# Fitting a helical minibinder to an mRNA interferase

The starting design is a 75-residue minibinder that lays two helices against an mRNA interferase from Spirochaetales. All structures here are computed models, and the binding outcomes are predictions drawn from them, not measurements.

Target: MMNGEIWWIDFQEPRGSAPAFVRPGIIVQNDELNNSEINTTIVIPITTNCRLADYKGNVFLDKSETKLLKDSVALCTQITTVDKQALLERNSRMSKNSLNEVYQEVFWSLGN

Starting binder: GLTLAQQQAVLVGQMMELSGEIDSLKQHLRRPDPGKSPEFYRMVRRMLAETQRAAAGVERELDVVEALMREEAAQ

Here is the predicted structure of the unmutated complex.
Amino acid sequence: MMNGEIWWIDFQEPRGSAPAFVRPGIIVQNDELNNSEINTTIVIPITTNCRLADYKGNVFLDKSETKLLKDSVALCTQITTVDKQALLERNSRMSKNSLNEVYQEVFWSLGN
Amino acid sequence: GLTLAQQQAVLVGQMMELSGEIDSLKQHLRRPDPGKSPEFYRMVRRMLAETQRAAAGVERELDVVEALMREEAAQ
């Protein structure tokens, strides 16, 4: 996997007997680390609730750009670390422009 | 107490969490696991309905807070 790719990810959240928590996410970890022996990568989760696009820290993603079934929103304030084994299926790769927009919101979310 | 902006931020965070749960439950229904029982998928559908109701409740609260924020800004 590489920086800027969208993957279907098993976010293994403990929810009692609830089903496995599978969602799309954007790989934002540096490729030097992605290609290393480190067992983890850093991701931004994606949701189809497009009402959330209007709030600071969130980025609208057009379905034609993501190749997902619906328009969606990157939740940049929910940046998280996942095990590389949690990456189930590669969906697509973001354009450089869309990825840069995500990075700007990540920087804001980190207090910049 | 919390300011209107702080109340909005809390509700938006709740919406983000509930939206992720809804997306995940819908994915289970879209791609069923043949190793799971019909009872499992009845549970998934029930959980989806419950989570959607919770999200609708949070959305109504958010609408109220944002209406109050618009009133405050118009003063």

The binder's first helix makes most of the contacts, with Met16 on a largely nonpolar patch and Ser19, Asp23, Ser24 and His28 supplying hydrogen bonds. Its second helix rests Phe40 and Met47 on target Pro19 and gathers Glu59, Asp63 and Glu66 around target Arg51.

Every mutation is in the binder, and each trial starts from the best design so far, called the baseline.

## The first helix and its neighbors

Trial 1 combines p.Gln8Ala, p.Met16Leu and p.Val44Phe. Binder Met16 lies against target Leu52, Leu75 and Gln78, while the other two residues graze target Tyr55 and Pro19, respectively. If we introduce these mutations, we see far looser predicted binding. No reliable pose emerges, so contacts cannot identify the cause.

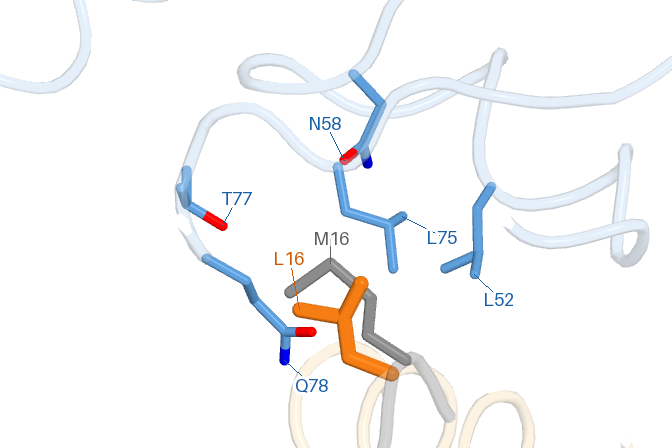
The p.Met16Leu site beside target Leu52, Leu75 and Gln78, with the old side chain gray, the new one orange and target residues blue. Only one of the repeated predictions is pictured each time, with dashes for its possible hydrogen bonds; the text goes by what most predictions agree on, which may be fewer bonds.

Trial 2 makes p.Gly20Ala, where glycine scarcely reaches target Phe21, Arg23 and Thr47. The expectation is that this strengthens binding, and it enters the baseline. The added methyl group settles against target Phe21 and Arg23. It probably fills a small gap, and alanine also favors a helix more than glycine does.

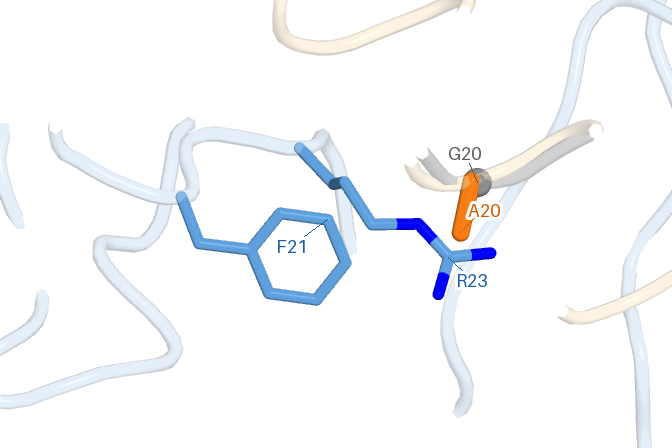
The p.Gly20Ala site with target Phe21 and Arg23.

Trial 3 pairs p.Ser24Thr with p.Leu25Val. Binder Ser24 hydrogen-bonds to the backbone of target Ala20 and Val22 and touches target Phe21; the leucine brushes target Pro19. Under these mutations, predicted binding is far worse, with no dependable pose. Both replacements branch at the beta carbon, which may crowd the interface or strain the helix.

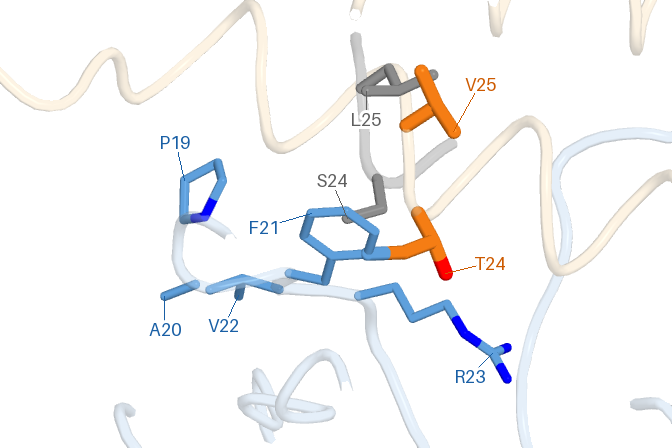
The p.Ser24Thr and p.Leu25Val sites along target Pro19 through Arg23.

Trial 4 introduces p.Glu21Arg, p.Gln27Glu and p.Glu66Asp. Binder Glu21 now only skims target Phe21, and binder Gln27 rests on target Trp8. Binder Glu66 forms a salt bridge with target Arg51 and both touches and hydrogen-bonds to target Tyr55. Applied to this binder, the set is predicted to be beneficial, and all three are carried forward.

The new arginine lies against target Phe21, the glutamate stays on target Trp8, and the aspartate keeps both polar interactions. Binder Asp23 also gains packing against target Thr48. Closer packing may explain the gain, but no single mutation can be credited.

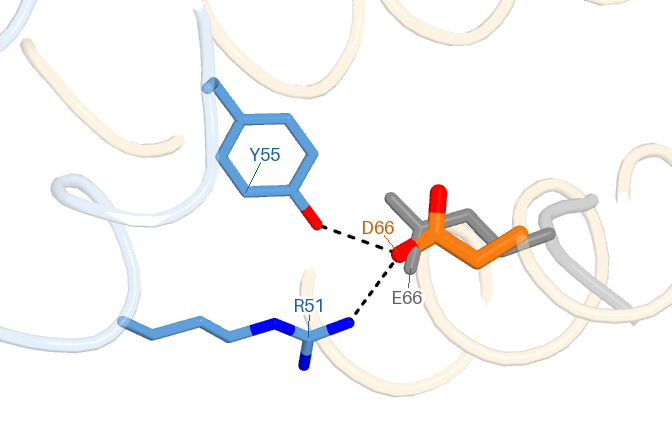
The p.Glu66Asp site with target Arg51 and Tyr55.

## Around the target's Pro19 loop

Trial 5 combines p.Gln8Glu, p.His28Tyr and p.Arg31Lys. The glutamine touches target Tyr55, and the arginine pairs with target Glu89. The histidine covers target Pro19 and Ala20, hydrogen-bonding to the latter's backbone. The mutant is predicted to bind far less avidly than the baseline. The glutamate keeps its contact, but tyrosine loses the backbone bond and lysine the salt bridge. Either loss could contribute.

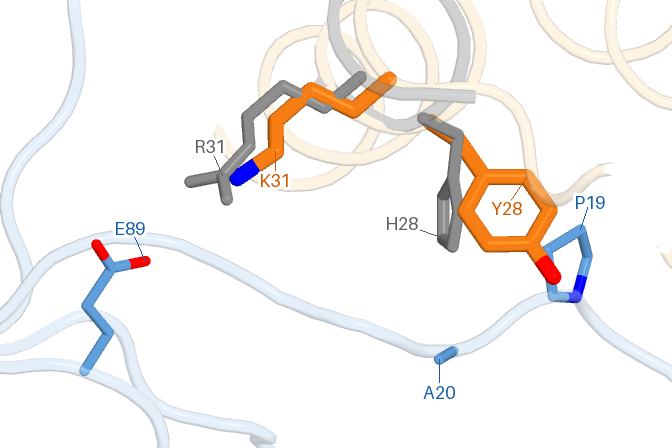
The p.His28Tyr and p.Arg31Lys sites with target Pro19, Ala20 and Glu89.

Trial 6 makes p.Ser24Asn and p.Phe40Leu, replacing the serine bonded to the target backbone and a ring resting on target Pro19. Against the baseline, the pair is predicted to lose heavily on binding. Asparagine keeps the bond to target Val22 but not to target Ala20, and leucine finds no lasting contact. Binder His28 also slips off the proline, suggesting a looser hold on the whole loop.

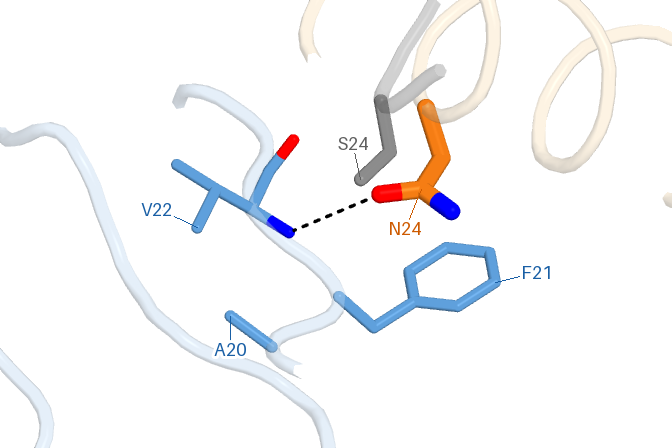
The p.Ser24Asn site with target Ala20, Phe21 and Val22.

Trial 7 makes p.His28Ile alone, removing the ring that meets target Pro19 and Ala20. With this mutation, we see looser binding in the model. Isoleucine still touches the proline, but binder Phe40 and Val44 no longer pack there. Like tyrosine, it loses the bond to target Ala20, which suggests that histidine's value lies in combining packing with a well-placed polar atom.

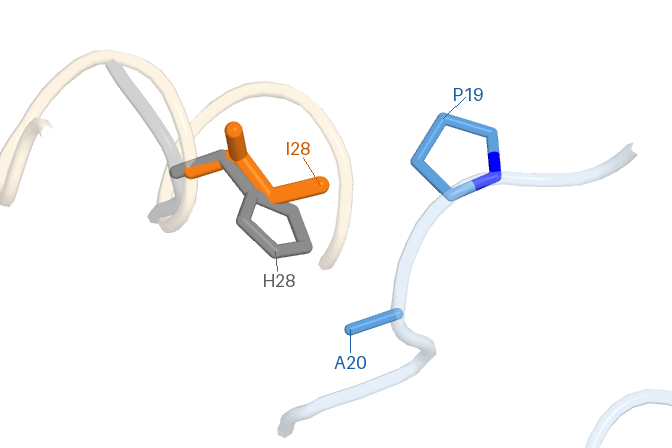
The p.His28Ile site with target Pro19 and Ala20.

Trial 8 pairs p.Ser19Tyr with p.Phe40Tyr. The serine touches and hydrogen-bonds to target Asn49, while the phenylalanine sits on target Pro19. The prediction is that the pair greatly weakens binding. Both tyrosines keep the packing, but the hydrogen bond disappears, as does binder Glu59's salt bridge with target Arg51. A bulky ring may fit poorly in the serine's place, though its effect is not isolated.

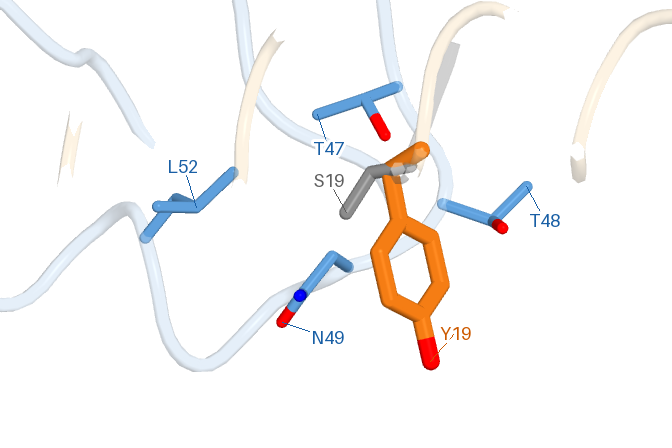
The p.Ser19Tyr site with target Thr47, Thr48, Asn49 and Leu52.

Trial 9 makes p.Ala20Tyr, where the binder's methyl group meets target Phe21 and Arg23. Under this mutation, computed binding is worse. Tyrosine retains both partners and also reaches target Pro45, so the contacts do not explain the decline. The space may simply suit a small side chain.

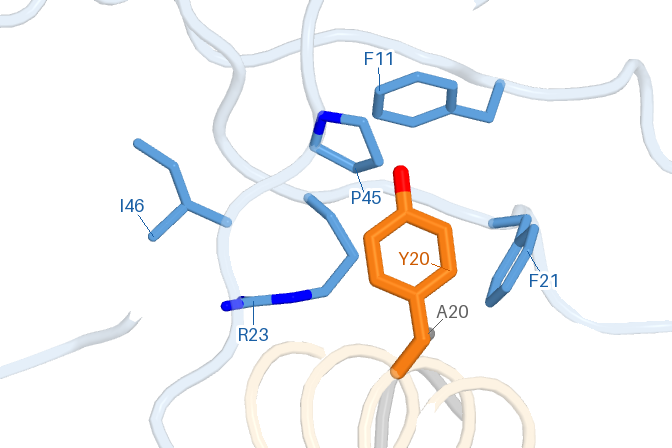
The p.Ala20Tyr site with target Phe21, Arg23 and Pro45.

Trial 10 combines p.Arg21Met and p.Phe40Met, at residues lying against target Phe21 and Pro19, respectively. Together they are predicted to be strongly detrimental to binding. The first methionine only grazes its partner, and the second has no stable contact. Binder Ser24 loses both bonds to the target backbone, so the disturbance appears to spread.

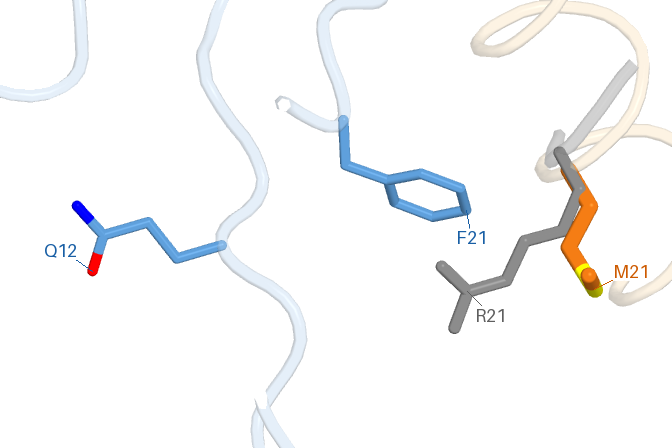
The p.Arg21Met site with target Gln12 and Phe21.

Trial 11 changes only the ring on target Pro19, through p.Phe40Asp. This mutant is expected to bind less avidly than the baseline. Aspartate makes no persistent contact, binder Ala20 leaves target Phe21, and binder Ser24 again loses both bonds. By covering the nonpolar proline, phenylalanine probably helps hold the loop against the first helix.

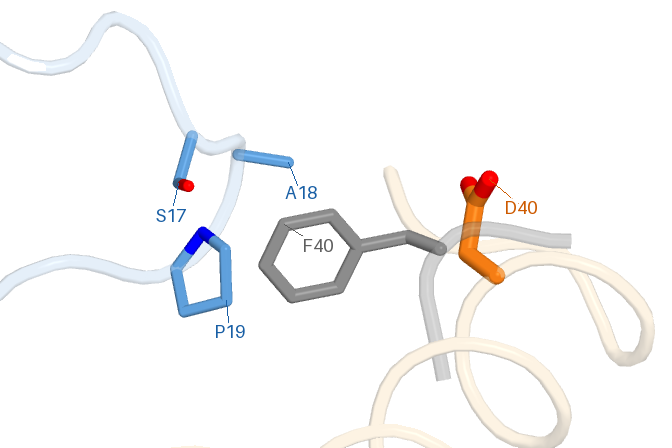
The p.Phe40Asp site with target Ser17, Ala18 and Pro19.

Trial 12 pairs p.Ser24Phe with p.Met43Tyr. The serine bonds to target Ala20 and Val22, while the methionine skims target Ser17 through Pro19. Against the baseline, predicted binding loses by a wide margin. Phenylalanine lies on target Pro19 through Phe21, but its side chain cannot hydrogen-bond, and tyrosine finds no steady partner. Added nonpolar surface seems a poor substitute for the serine's bonds.

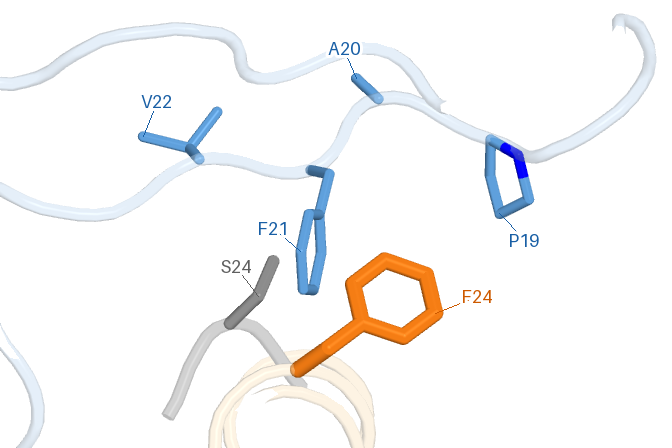
The p.Ser24Phe site along target Pro19 through Val22.

## The target surface from Asn49 to Tyr55

Trial 13 makes p.Ser19Thr at the serine bonded to target Asn49. If we add this one methyl group, we see far looser predicted binding. Threonine keeps the bond and adds contact with target Thr47, so lost contacts are no explanation. Together with the tyrosine variant, it suggests little room for anything larger than serine.

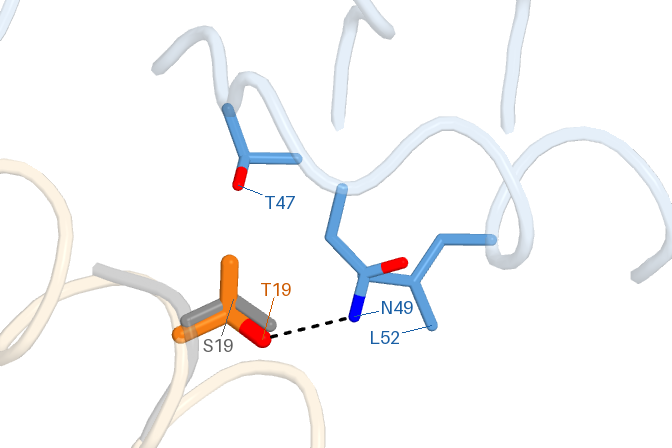
The p.Ser19Thr site with target Thr47, Asn49 and Leu52.

Trial 14 combines p.Met15Leu and p.Met16Ile. Both methionines touch target Leu52, and the second also meets target Leu75 and Gln78. The expectation is that the pair strengthens binding, and both join the baseline.

The new residues keep the same partners. Binder Glu59 trades its salt bridge for a hydrogen bond to target Asn49 and a backbone hydrogen bond with target Arg51, while binder Asp66 gains packing on target Tyr55. Less flexible nonpolar side chains may fit this patch at a lower entropic cost, although their contributions cannot be separated.

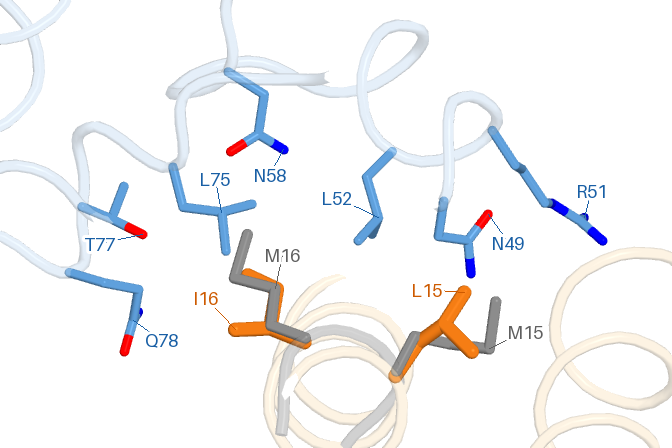
The p.Met15Leu and p.Met16Ile sites near target Leu52, Leu75 and Gln78.

Trial 15 introduces p.Leu15Gln, p.Ser19Thr and p.Glu27Lys, at residues meeting target Leu52, Asn49 and Trp8, respectively. Under these mutations, modeled binding is far worse, and the binder cannot be placed reliably. Threonine, already unfavorable alone, is a plausible cause, though the other two may contribute.

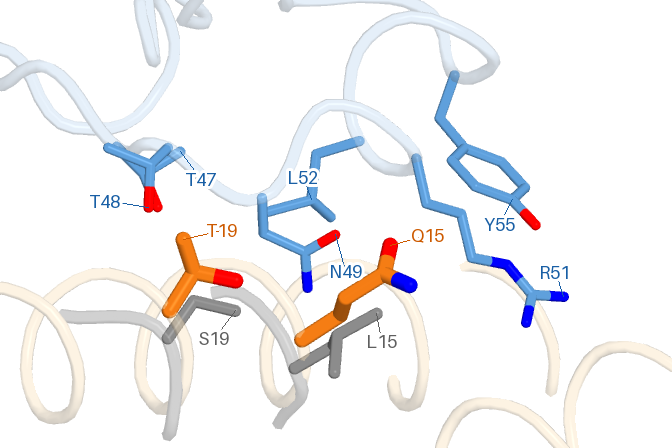
The p.Ser19Thr and p.Leu15Gln sites, overlaid on the earlier design's pose, near target Asn49 and Leu52.

Trial 16 pairs p.Phe40Leu with p.Glu59Tyr. The phenylalanine covers target Pro19, and the glutamate bonds with target Asn49 and Arg51. Applied to this binder, the pair is predicted to be highly detrimental. Tyrosine still meets both partners but loses the backbone bond. Leucine leaves the proline and binder Ser24 loses both its bonds, again suggesting that the ring supports the target loop.

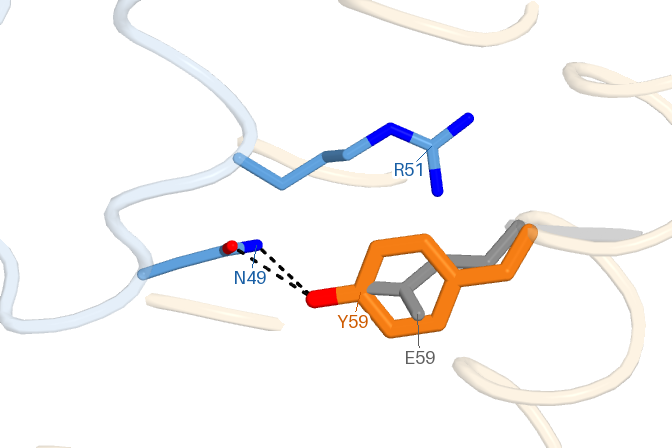
The p.Glu59Tyr site with target Asn49 and Arg51.

Trial 17 makes p.Leu62His and p.Asp66Glu. Both original residues contact target Arg51 and Tyr55, with the aspartate supplying a salt bridge. The mutant is predicted to bind far less avidly than the baseline. Both replacements hydrogen-bond to target Tyr55 but leave the arginine, and binder Leu15 comes off target Leu52. Binder Glu66 made that salt bridge in the starting design, so losing the leucine's packing may be the larger problem.

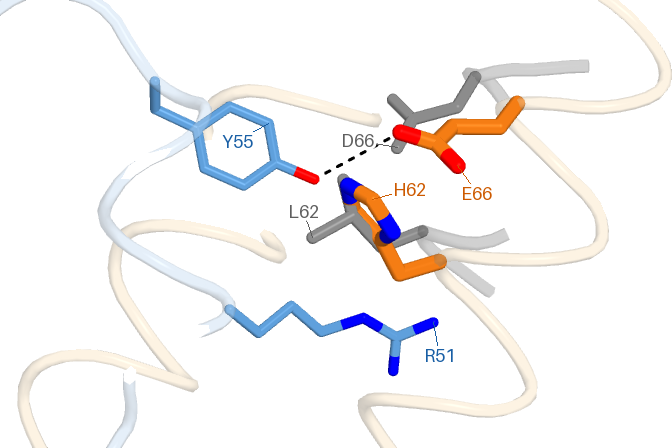
The p.Leu62His and p.Asp66Glu sites with target Arg51 and Tyr55.

## The rim at target Glu89

Trial 18 makes p.Arg31Gln in the binder's loop, where arginine forms a salt bridge with target Glu89. Against the baseline, it is predicted to roughly tie on binding and is not adopted. Glutamine makes no lasting contact, so the bridge probably contributes little, as is common for charge pairs exposed to water.

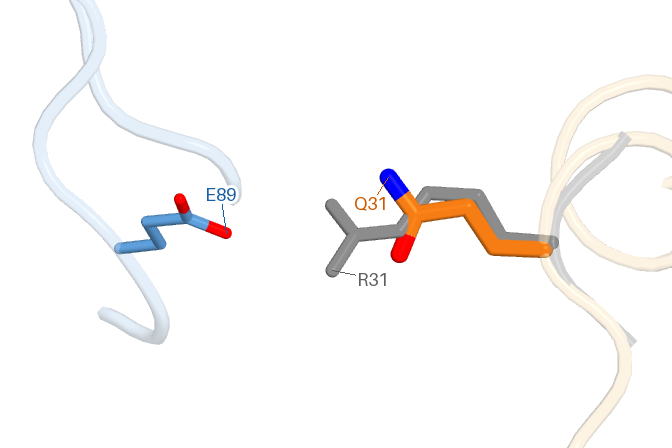
The p.Arg31Gln site with target Glu89.

## The whole interface

The best design is that of trial 14, carrying p.Met15Leu, p.Met16Ile, p.Gly20Ala, p.Glu21Arg, p.Gln27Glu and p.Glu66Asp. It is predicted to bind far better than the start, with a confidently modeled interface.

Final binder: GLTLAQQQAVLVGQLIELSARIDSLKEHLRRPDPGKSPEFYRMVRRMLAETQRAAAGVERELDVVDALMREEAAQ

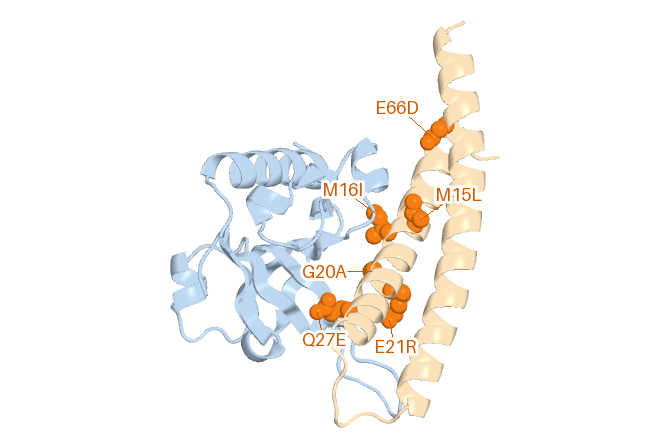
The final complex, with the target pale blue, the binder pale orange and side chains that differ from the start as orange spheres.

The predictions favor small side chains along the middle of the binder's first helix: Ser19 and Ser24 for hydrogen bonds, and Ala20 for close packing. Binder Asp23, never varied, bonds to target Thr47 and Thr48. The target's Pro19 loop is best served by binder His28, which reaches its backbone, and binder Phe40, which covers the proline.

Around target Leu52, the models favor the nonpolar binder pair Leu15 and Ile16. Around target Arg51 and Tyr55, they favor keeping binder Leu62 among the acidic Glu59, Asp63 and Asp66, although none of these is tested alone. Binder Arg31 appears replaceable.

The changes to avoid, by these predictions, are enlarging binder Ser19, Ala20 or Ser24, giving up hydrogen bonds to the target backbone, and uncovering target Pro19.